Designing a minibinder against an Apea-like HEPN domain-containing protein

Target, from an unclassified Mesorhizobium (possibly one domain of the protein): MSNPWDPYPFPLFADQSDSVLYEAIGRTLDRWEWVEFELARMYSLFVGDPEWSKMQEYGSGNIFRDRLSVLSQAAANWFRKHPCQSAEGEYNSLVIQAKGFADRRNEVAHGMVMDVKDFLFWKDKLKLAAPNVPQILLVPPYYLLRKHDNLGLPGFGYSSVELQALMMRLFRLTDAINGFNLRVWPIESR

Starting binder, 89 residues: MLSEELLEKLIDFNRRIGANVSVDQEEPFNMLMLFDIKNLKELFDFLDEISEDPNYKVEIKEVKIDKKNKKAYVEIIIEDYEYQKFLRR

Here is the predicted structure of the unmutated complex.
């Protein structure tokens, strides 16, 4: 029904302090880089380098879309030479997942931590469980028009709870890509 | 931090009933829930279900009813032994 990379709607959770939230932000961003690390390893395997000396060719792209295009070209060439429908299906599934989670990573990377209880434009529009203490969220900066709805409410928000869940989902994706890479590695090391 | 399984259950449940939640992730995990009183029985059923798992210890610290606005405030403390195993790895 839903995908693990689906966006969290604006959360009904909020943190009373910022320390756990900042930690969760950092851990989530770190885990995303491990996803890209495994994709760079995948690229190196597809271009015939099982010792990973070509990982930086993946990284020649400045944005994820470009890096993924580099990987996609290598994958197409590799599967032409090594036809395997099950492996190509697994690869395609991992790429779809990475694309979905990249959107979540961009939300986290470009958000700001705010006590939404006191924010001028939202203080009368949000229902809060504890309006007498800080209610802290990671939200898009208000000046980003395209990240807000027609009422000026943010298109995303993350509490530490959502971020901790997202971090664990990214960990599972990293593990899945690693598993795929381990199955491809013996082929290229022949 | 709570286990991935419990985090996802809390997120899904609270969004389904439209609860506003204030969290404090000191040990133990503390949350204050604000929601329509019509969902109070469903919350207690949910907490009972969670409590059947010996990895979780759930305590209701306080229940306040606002009859005028038809709202319930419930403070809950949760311990999760799966998270403790994760930290020790």
């Amino acid at each position: 029904m839903s995908n693990p990379w689906d966006p969290y709607p604006f959360p009904l959770f909020a943190d009373q302090s910022d320390s756990v939230l900042y930690e969760a932000i950092g851990r989530t961003l770190d885990r995303w880089e491990w996803v890209e690390f495994e994709l760079a390893r995948m690229y190196s395997l597809f271009v015939g380098d099982p010792e990973w000396s070509k990982m930086q060719e993946y990284g020649s792209g400045n944005i994820f879309r470009d890096r993924l295009s580099v990987l996609s070209q290598a994958a197409a060439n590799w599967f032409r030479k090594h036809p395997c429908q099950s492996a190509e299906g697994e690869y395609n599934s991992l790429v779809i997942q990475a694309k979905g989670f990249a959107d979540r990573r961009n939300e986290v990377a470009h958000g700001m931590v705010m006590d939404v209880k006191d924010f001028l434009f939202w203080k009368d529009k949000l229902k809060l469980a504890a309006p007498n203490v800080p209610q802290i969220l990671l939200v898009p900066p208000y000046y980003l028009l395209r990240k807000h709805d027609n009422l000026g409410l943010p298109g995303f928000g993350y509490s530490s709870v959502e971020l901790q869940a997202l971090m664990m989902r990214l960990f599972r994706l990293t593990d899945a890509i690693n598993g795929f890479n381990l199955r491809v590695w013996p082929i290229e090391s022949r | 931090m709570l286990s991935e399984e419990l985090l996802e259950k809390l997120i899904d449940f609270n969004r389904r009933i439209g609860a506003n939640v204030s969290v404090d992730q000191e040990e133990p995990f503390n949350m204050l829930m604000l929601f329509d009183i019509k969902n109070l029985k469903e919350l207690f059923d949910f907490l009972d279900e969670i409590s059947e798992d010996p990895n979780y210890k759930v305590e209701i610290k306080e229940v306040k009813i606002d009859k005028k606005n038809k709202k319930a405030y419930v403070e809950i403390i949760i311990e999760d032994y799966e998270y403790q195993k994760f930290l020790r790895r």

The site combines a target helix, including Val161, Gln164, Ala165, Met168, Arg169 and Arg172, with a short strand around Phe13 and a loop around Lys127. The binder lays its first helix against the target helix and pairs its first strand with the target strand. All structures and binding changes described here are computational predictions rather than experimental observations. Each design is made from, and compared with, the best one so far, called the reference.

1. What does R15M do in the binder's first helix? Result: Predicted binding is about the same. Arg15 rests against target Pro9, and methionine keeps that contact while also reaching target Leu12. New hydrogen bonds form elsewhere, to target Leu12 and Ser19, but some packing on target Phe13 and Glu162 is lost, so gains and losses may cancel. The start remains the reference.

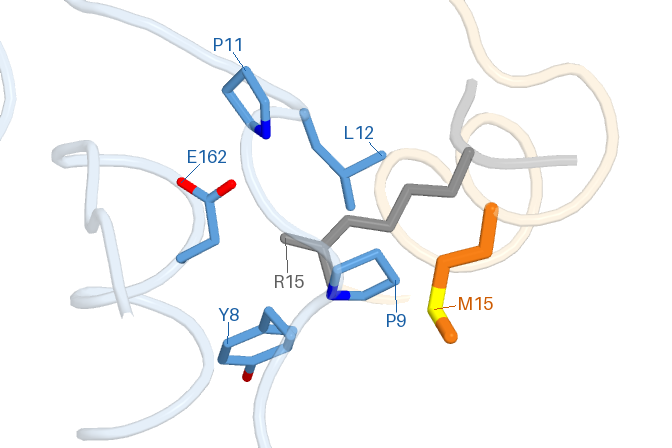
R15M near target Pro9 and Leu12, with the old side chain gray, the new one orange and target residues blue. Dashes in these pictures mark polar contacts in a single prediction; the discussion ignores those that don't recur across predictions.

2. How does E8M + R15K fare? Result: The pair is predicted to be tolerated, without clear benefit, and is not kept. Binder Glu8 trades its salt bridge with target Arg169 for methionine packing against target Tyr8, Ala165 and Arg169. Binder Lys15 retains the contact with target Pro9 and adds Leu12. Nonpolar contact at position 8 may be able to stand in for the charge pair.

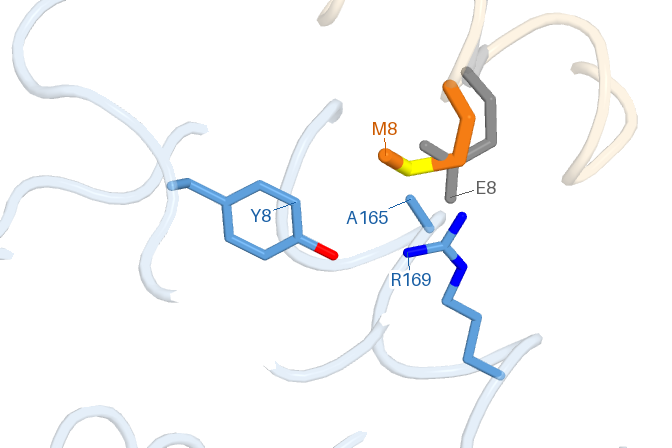
E8M with target Tyr8, Ala165 and Arg169.

3. What follows from R15A + N39H? Result: This design is predicted to bind more tightly and becomes the reference. Binder Ala15 still meets target Pro9, while loop position 39 has no lasting target contact as either residue. Binder Asn14 gains a hydrogen bond to the backbone of target Pro11, though bonds to target Leu12 and Lys127 disappear. A small, helix-friendly alanine may be all that Pro9 requires, but neither edit is tested alone, so the credit cannot be assigned.

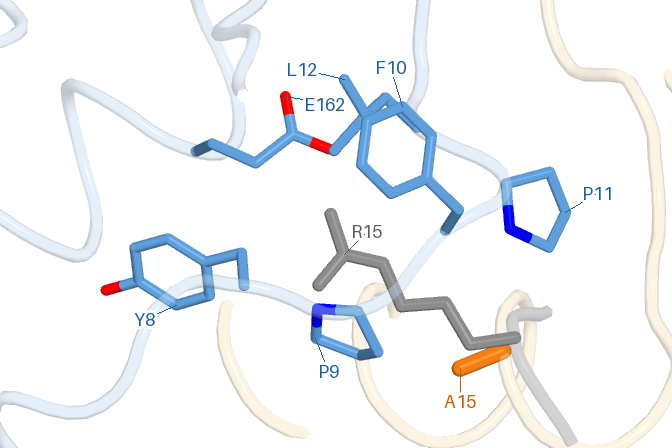
R15A with target Tyr8, Pro9, Pro11 and Leu12.

4. What is the effect of E8D + M31L? Result: The calculation disfavors it, and the reference stands. Binder Asp8 preserves the salt bridge to target Arg169, and Leu31, in the second strand, packs against target Phe13, which Met31 only grazes. These contacts look no poorer, so they do not explain the decline.

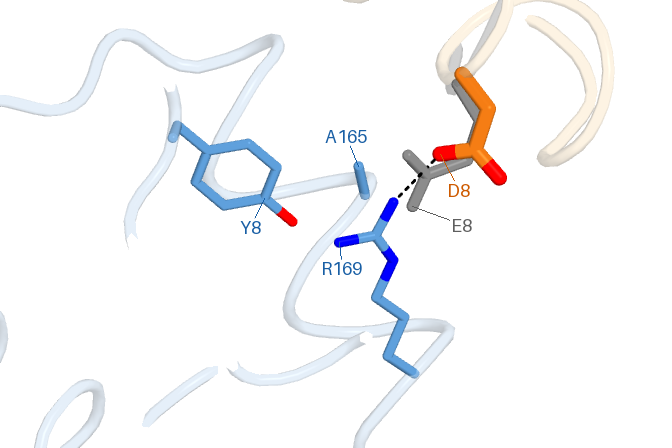
E8D beside target Tyr8, Ala165 and Arg169.

5. How does the binder respond to M1N + A19L? Result: The edits are predicted to weaken binding greatly and are dropped. Binder Met1 lies across target Gln164, Met167 and Met168, whereas asparagine offers just a hydrogen bond to Gln164. Binder loop position 19 only brushes target Pro11 before and after. Lost nonpolar contact with the two target methionines is a plausible cause, although the bulkier Leu19 may contribute.

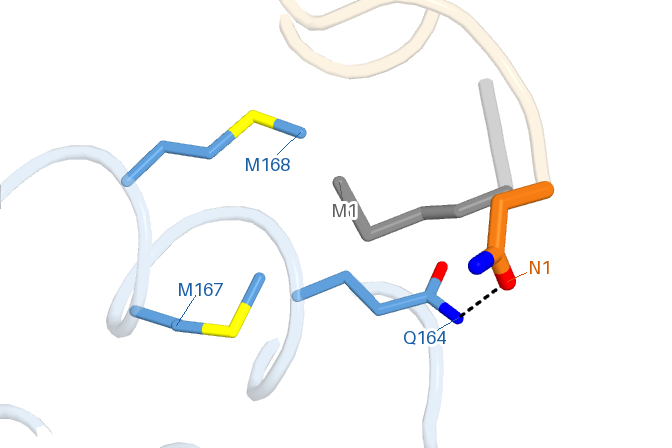
M1N with target Gln164, Met167 and Met168.

6. What happens with D24F + L32F, in the first and second strands? Result: This combination is predicted to be very damaging and is set aside. In the reference, binder Asp24 lies against target Gln16, and binder Leu32 skims target Gln16, Ala129 and Val133. The variant cannot be placed reliably on the target, so its contacts are unknown. Two aromatic rings may crowd this edge of the site or disturb the binder's sheet.

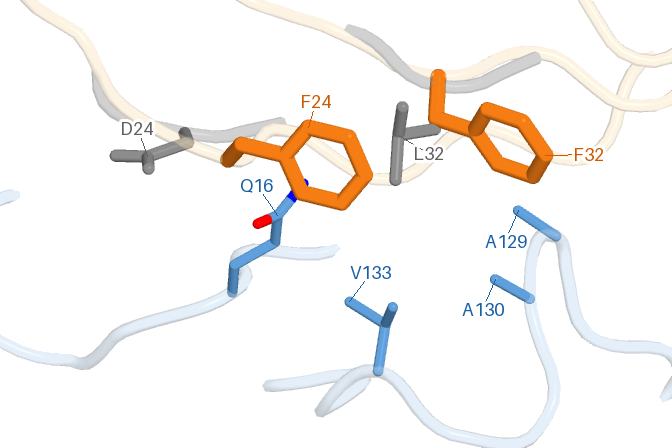
D24F + L32F laid onto the reference pose, with target Gln16, Ala129, Ala130 and Val133.

7. What does L10D do in the first helix? Result: The design is predicted to bind far more weakly, so Leu10 stays. That leucine makes only glancing contact with target Phe13, yet no dependable binding arrangement emerges with aspartate. A charge in these nonpolar surroundings could be costly, or the leucine may support the binder's own fold.

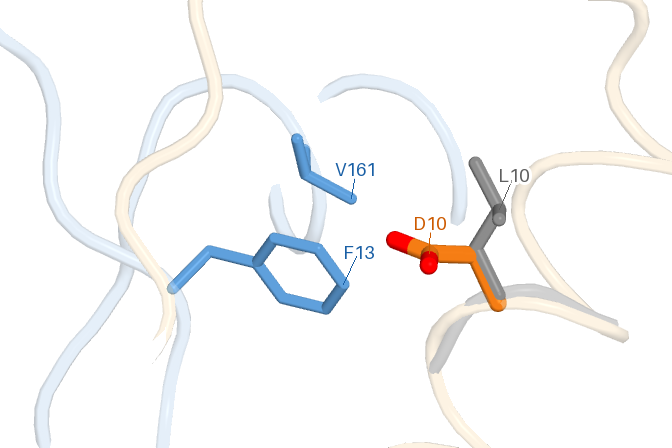
L10D laid onto the reference pose, with target Phe13 and Val161.

8. How does L7I + V23Y compare with the reference? Result: It is strongly disfavored by the calculation and is not kept. Binder Leu7 normally touches target Gln164 and Ala165. Binder Val23 fits among target Phe13, Asp15 and Val161 while its backbone pairs with target Ala14 and Gln16. The variant's placement is uncertain. Tyrosine is plausibly too large for the space where strand and helix meet, but isoleucine's share cannot be separated.

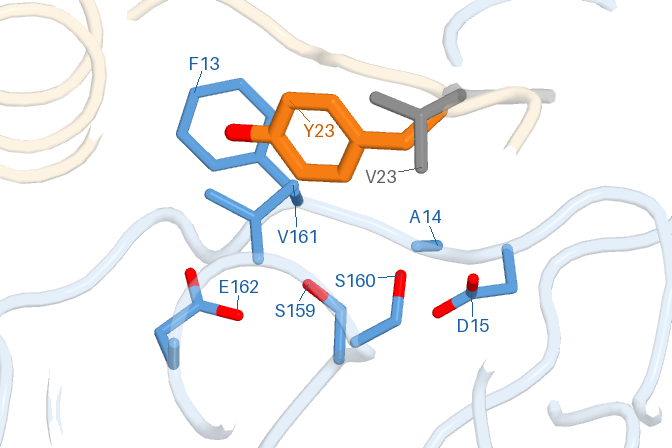
V23Y laid onto the reference pose, with target Phe13, Ala14, Asp15 and Val161.

9. What comes of L7A + E8V? Result: The pair is predicted to be harmless but no better, leaving the reference unchanged. Binder Ala7 keeps target Gln164 and loses Ala165, while Val8 gives up the salt bridge and covers target Ala165 and Met168. The binder's N-terminal end also rearranges: Met1 leaves the target methionines for target Glu23, and Glu4 switches from target Arg172 to target Arg31. This end seems able to find compensating contacts.

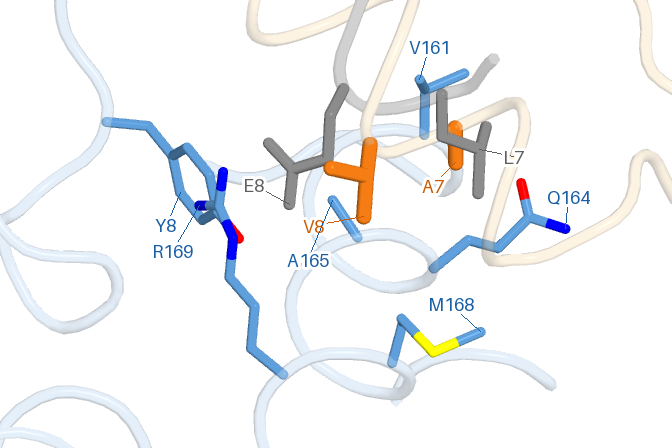
L7A + E8V with target Gln164, Ala165, Met168 and Arg169.

10. What does E8D do alone? Result: It is predicted to weaken binding, and Glu8 stays. The salt bridge with target Arg169 again survives, and this edit could by itself account for the decline in design 4. Since methionine and valine are tolerated here in paired edits, the bridge seems dispensable. Aspartate may instead hold its charge too close to the packed helices, or make the binder's helix less stable.

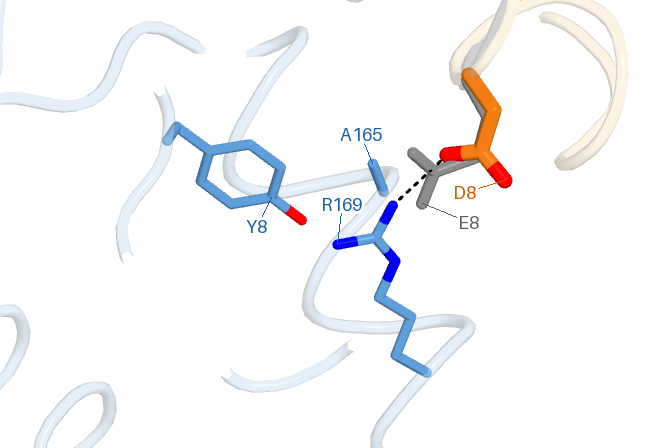
E8D with target Tyr8, Ala165 and Arg169.

11. What is the outcome of V23A + F29L? Result: Much weaker binding is predicted, and neither edit is carried forward. Binder Ala23 maintains the backbone hydrogen bonds to target Ala14 and Gln16 but loses valine's packing on target Phe13, Asp15 and Val161. Binder Leu29 also loses the contact that Phe29 makes with Val161. Strand pairing apparently needs side-chain packing beside it, though the cost of each edit is unresolved.

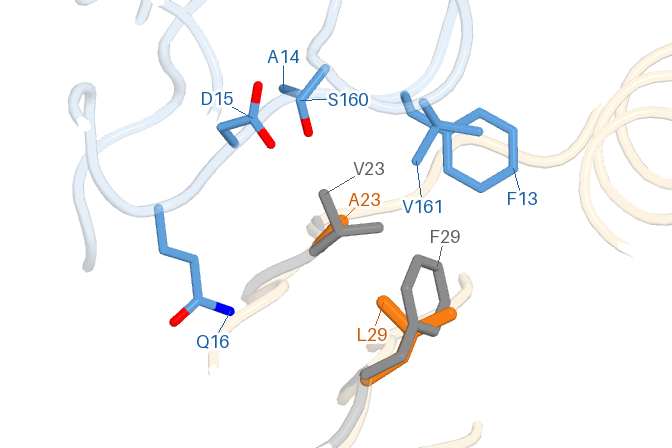
V23A + F29L with target Phe13, Ala14, Asp15, Gln16 and Val161.

12. How does L7N + I11L fare? Result: It is predicted to be very harmful, and the reference holds. Binder Leu7 lies on target Gln164 and Ala165, and binder Ile11 sits among target Tyr8, Val161 and Glu162. No trustworthy complex is modelled once both are replaced. A polar asparagine may suit this helix face less well than leucine or alanine, and position 11 may depend on isoleucine's shape.

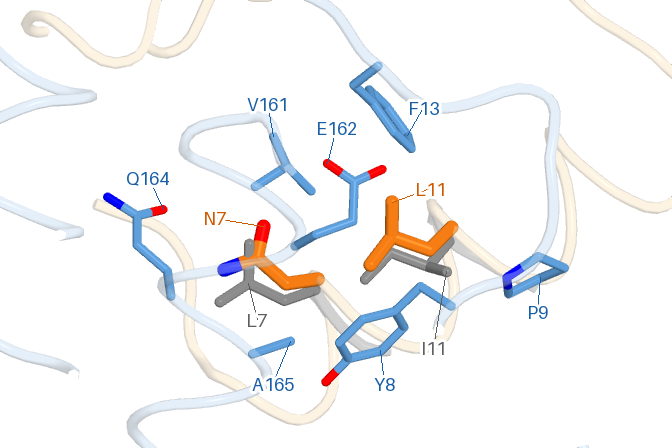
L7N + I11L laid onto the reference pose, with target Tyr8, Val161, Glu162, Gln164 and Ala165.

13. What does P28G do in the loop between the first two strands? Result: The edit is predicted to strengthen binding, and this design becomes the reference. Neither proline nor glycine makes steady contact with the target. However, binder Glu26 gains a hydrogen bond to target Ser17, and binder Asn20 and Val21 recover their bonds to the backbones of target Lys127 and Leu12. Binder Asn14 loses its contacts with target Pro11 and Phe13. Glycine's flexibility may let the loop and adjoining strand settle more comfortably.

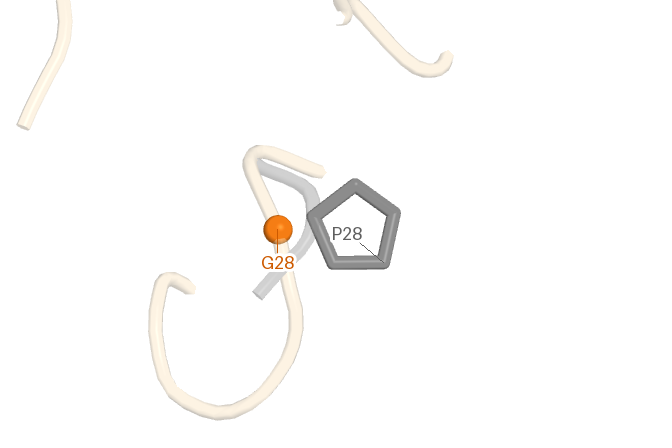
P28G, with no target residue near enough to be drawn.

14. What is the effect of E5V in the first helix? Result: Predicted binding is essentially unchanged, and the edit is not adopted. Neither glutamate nor valine engages the target consistently from this position, so the added nonpolar surface presumably has nothing to pack against.

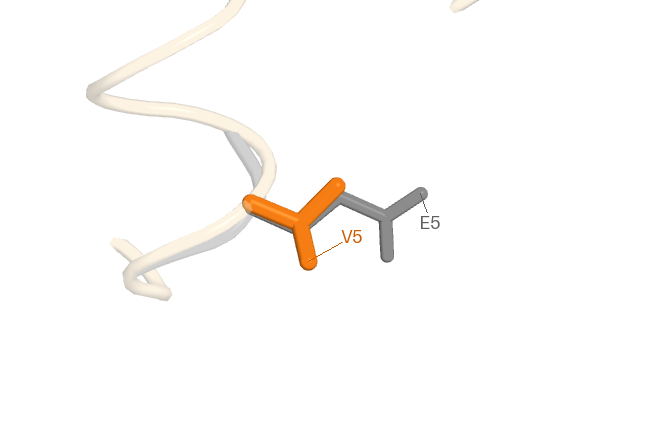
E5V, with no target residue near enough to be drawn.

15. What happens with V21L in the first strand? Result: The calculation strongly disfavors it, and Val21 stays. Both residues pack against target Phe13 and make backbone hydrogen bonds with target Leu12 and Ala14, so the contacts leave the loss unexplained. Valine branches close to the backbone and generally suits strands, while the longer leucine may fit awkwardly beside the ring.

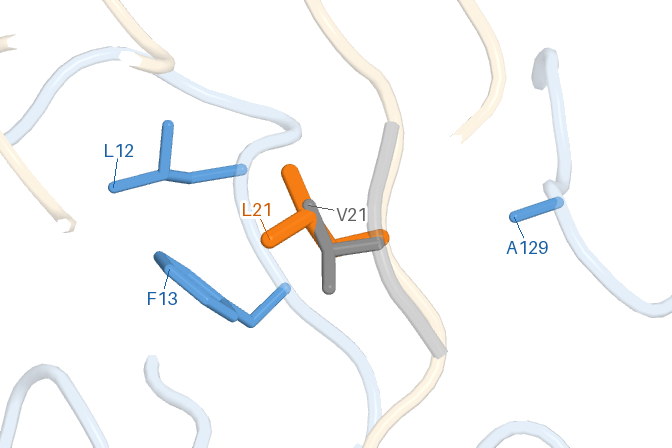
V21L with target Leu12, Phe13 and Ala129.

The best overall is design 13, which carries R15A + P28G + N39H. It is predicted to bind far more tightly than the start, and its interface is modelled with confidence.

Final sequence: MLSEELLEKLIDFNARIGANVSVDQEEGFNMLMLFDIKHLKELFDFLDEISEDPNYKVEIKEVKIDKKNKKAYVEIIIEDYEYQKFLRR

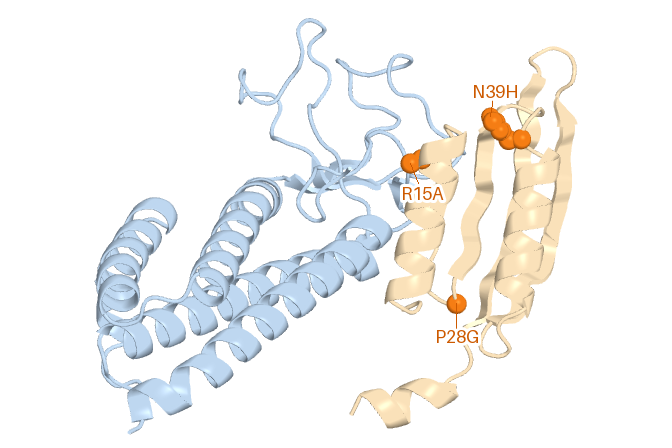
The final complex, with the target pale blue, the binder pale orange and the side chains changed by R15A + P28G + N39H as orange spheres.

What does this target want from a binder? The predictions favor a strand that pairs with the backbone of target Leu12, Ala14 and Gln16, with compact, branched valines at binder positions 21 and 23. Around it, binder Ile11 and Phe29 complete a nonpolar cover over target Phe13 and Val161, while binder Met1 and Leu7 lie along the target helix. Binder Asn20, Ser22, Gln25 and Glu26 supply hydrogen bonds, and binder Glu4 and Glu8 pair with target Arg172 and Arg169, although position 8 also appears to accept nonpolar residues. Glycine is favored at loop position 28, as is Ala15 together with His39.

The predictions argue against aspartate at binder positions 8 or 10 and leucine at 21. With less certainty, because the edits come in pairs, they also discourage enlarging or shrinking Val23, placing asparagine at 1 or 7, substituting leucine at 11, 19 or 29, and adding aromatic rings at 24 and 32.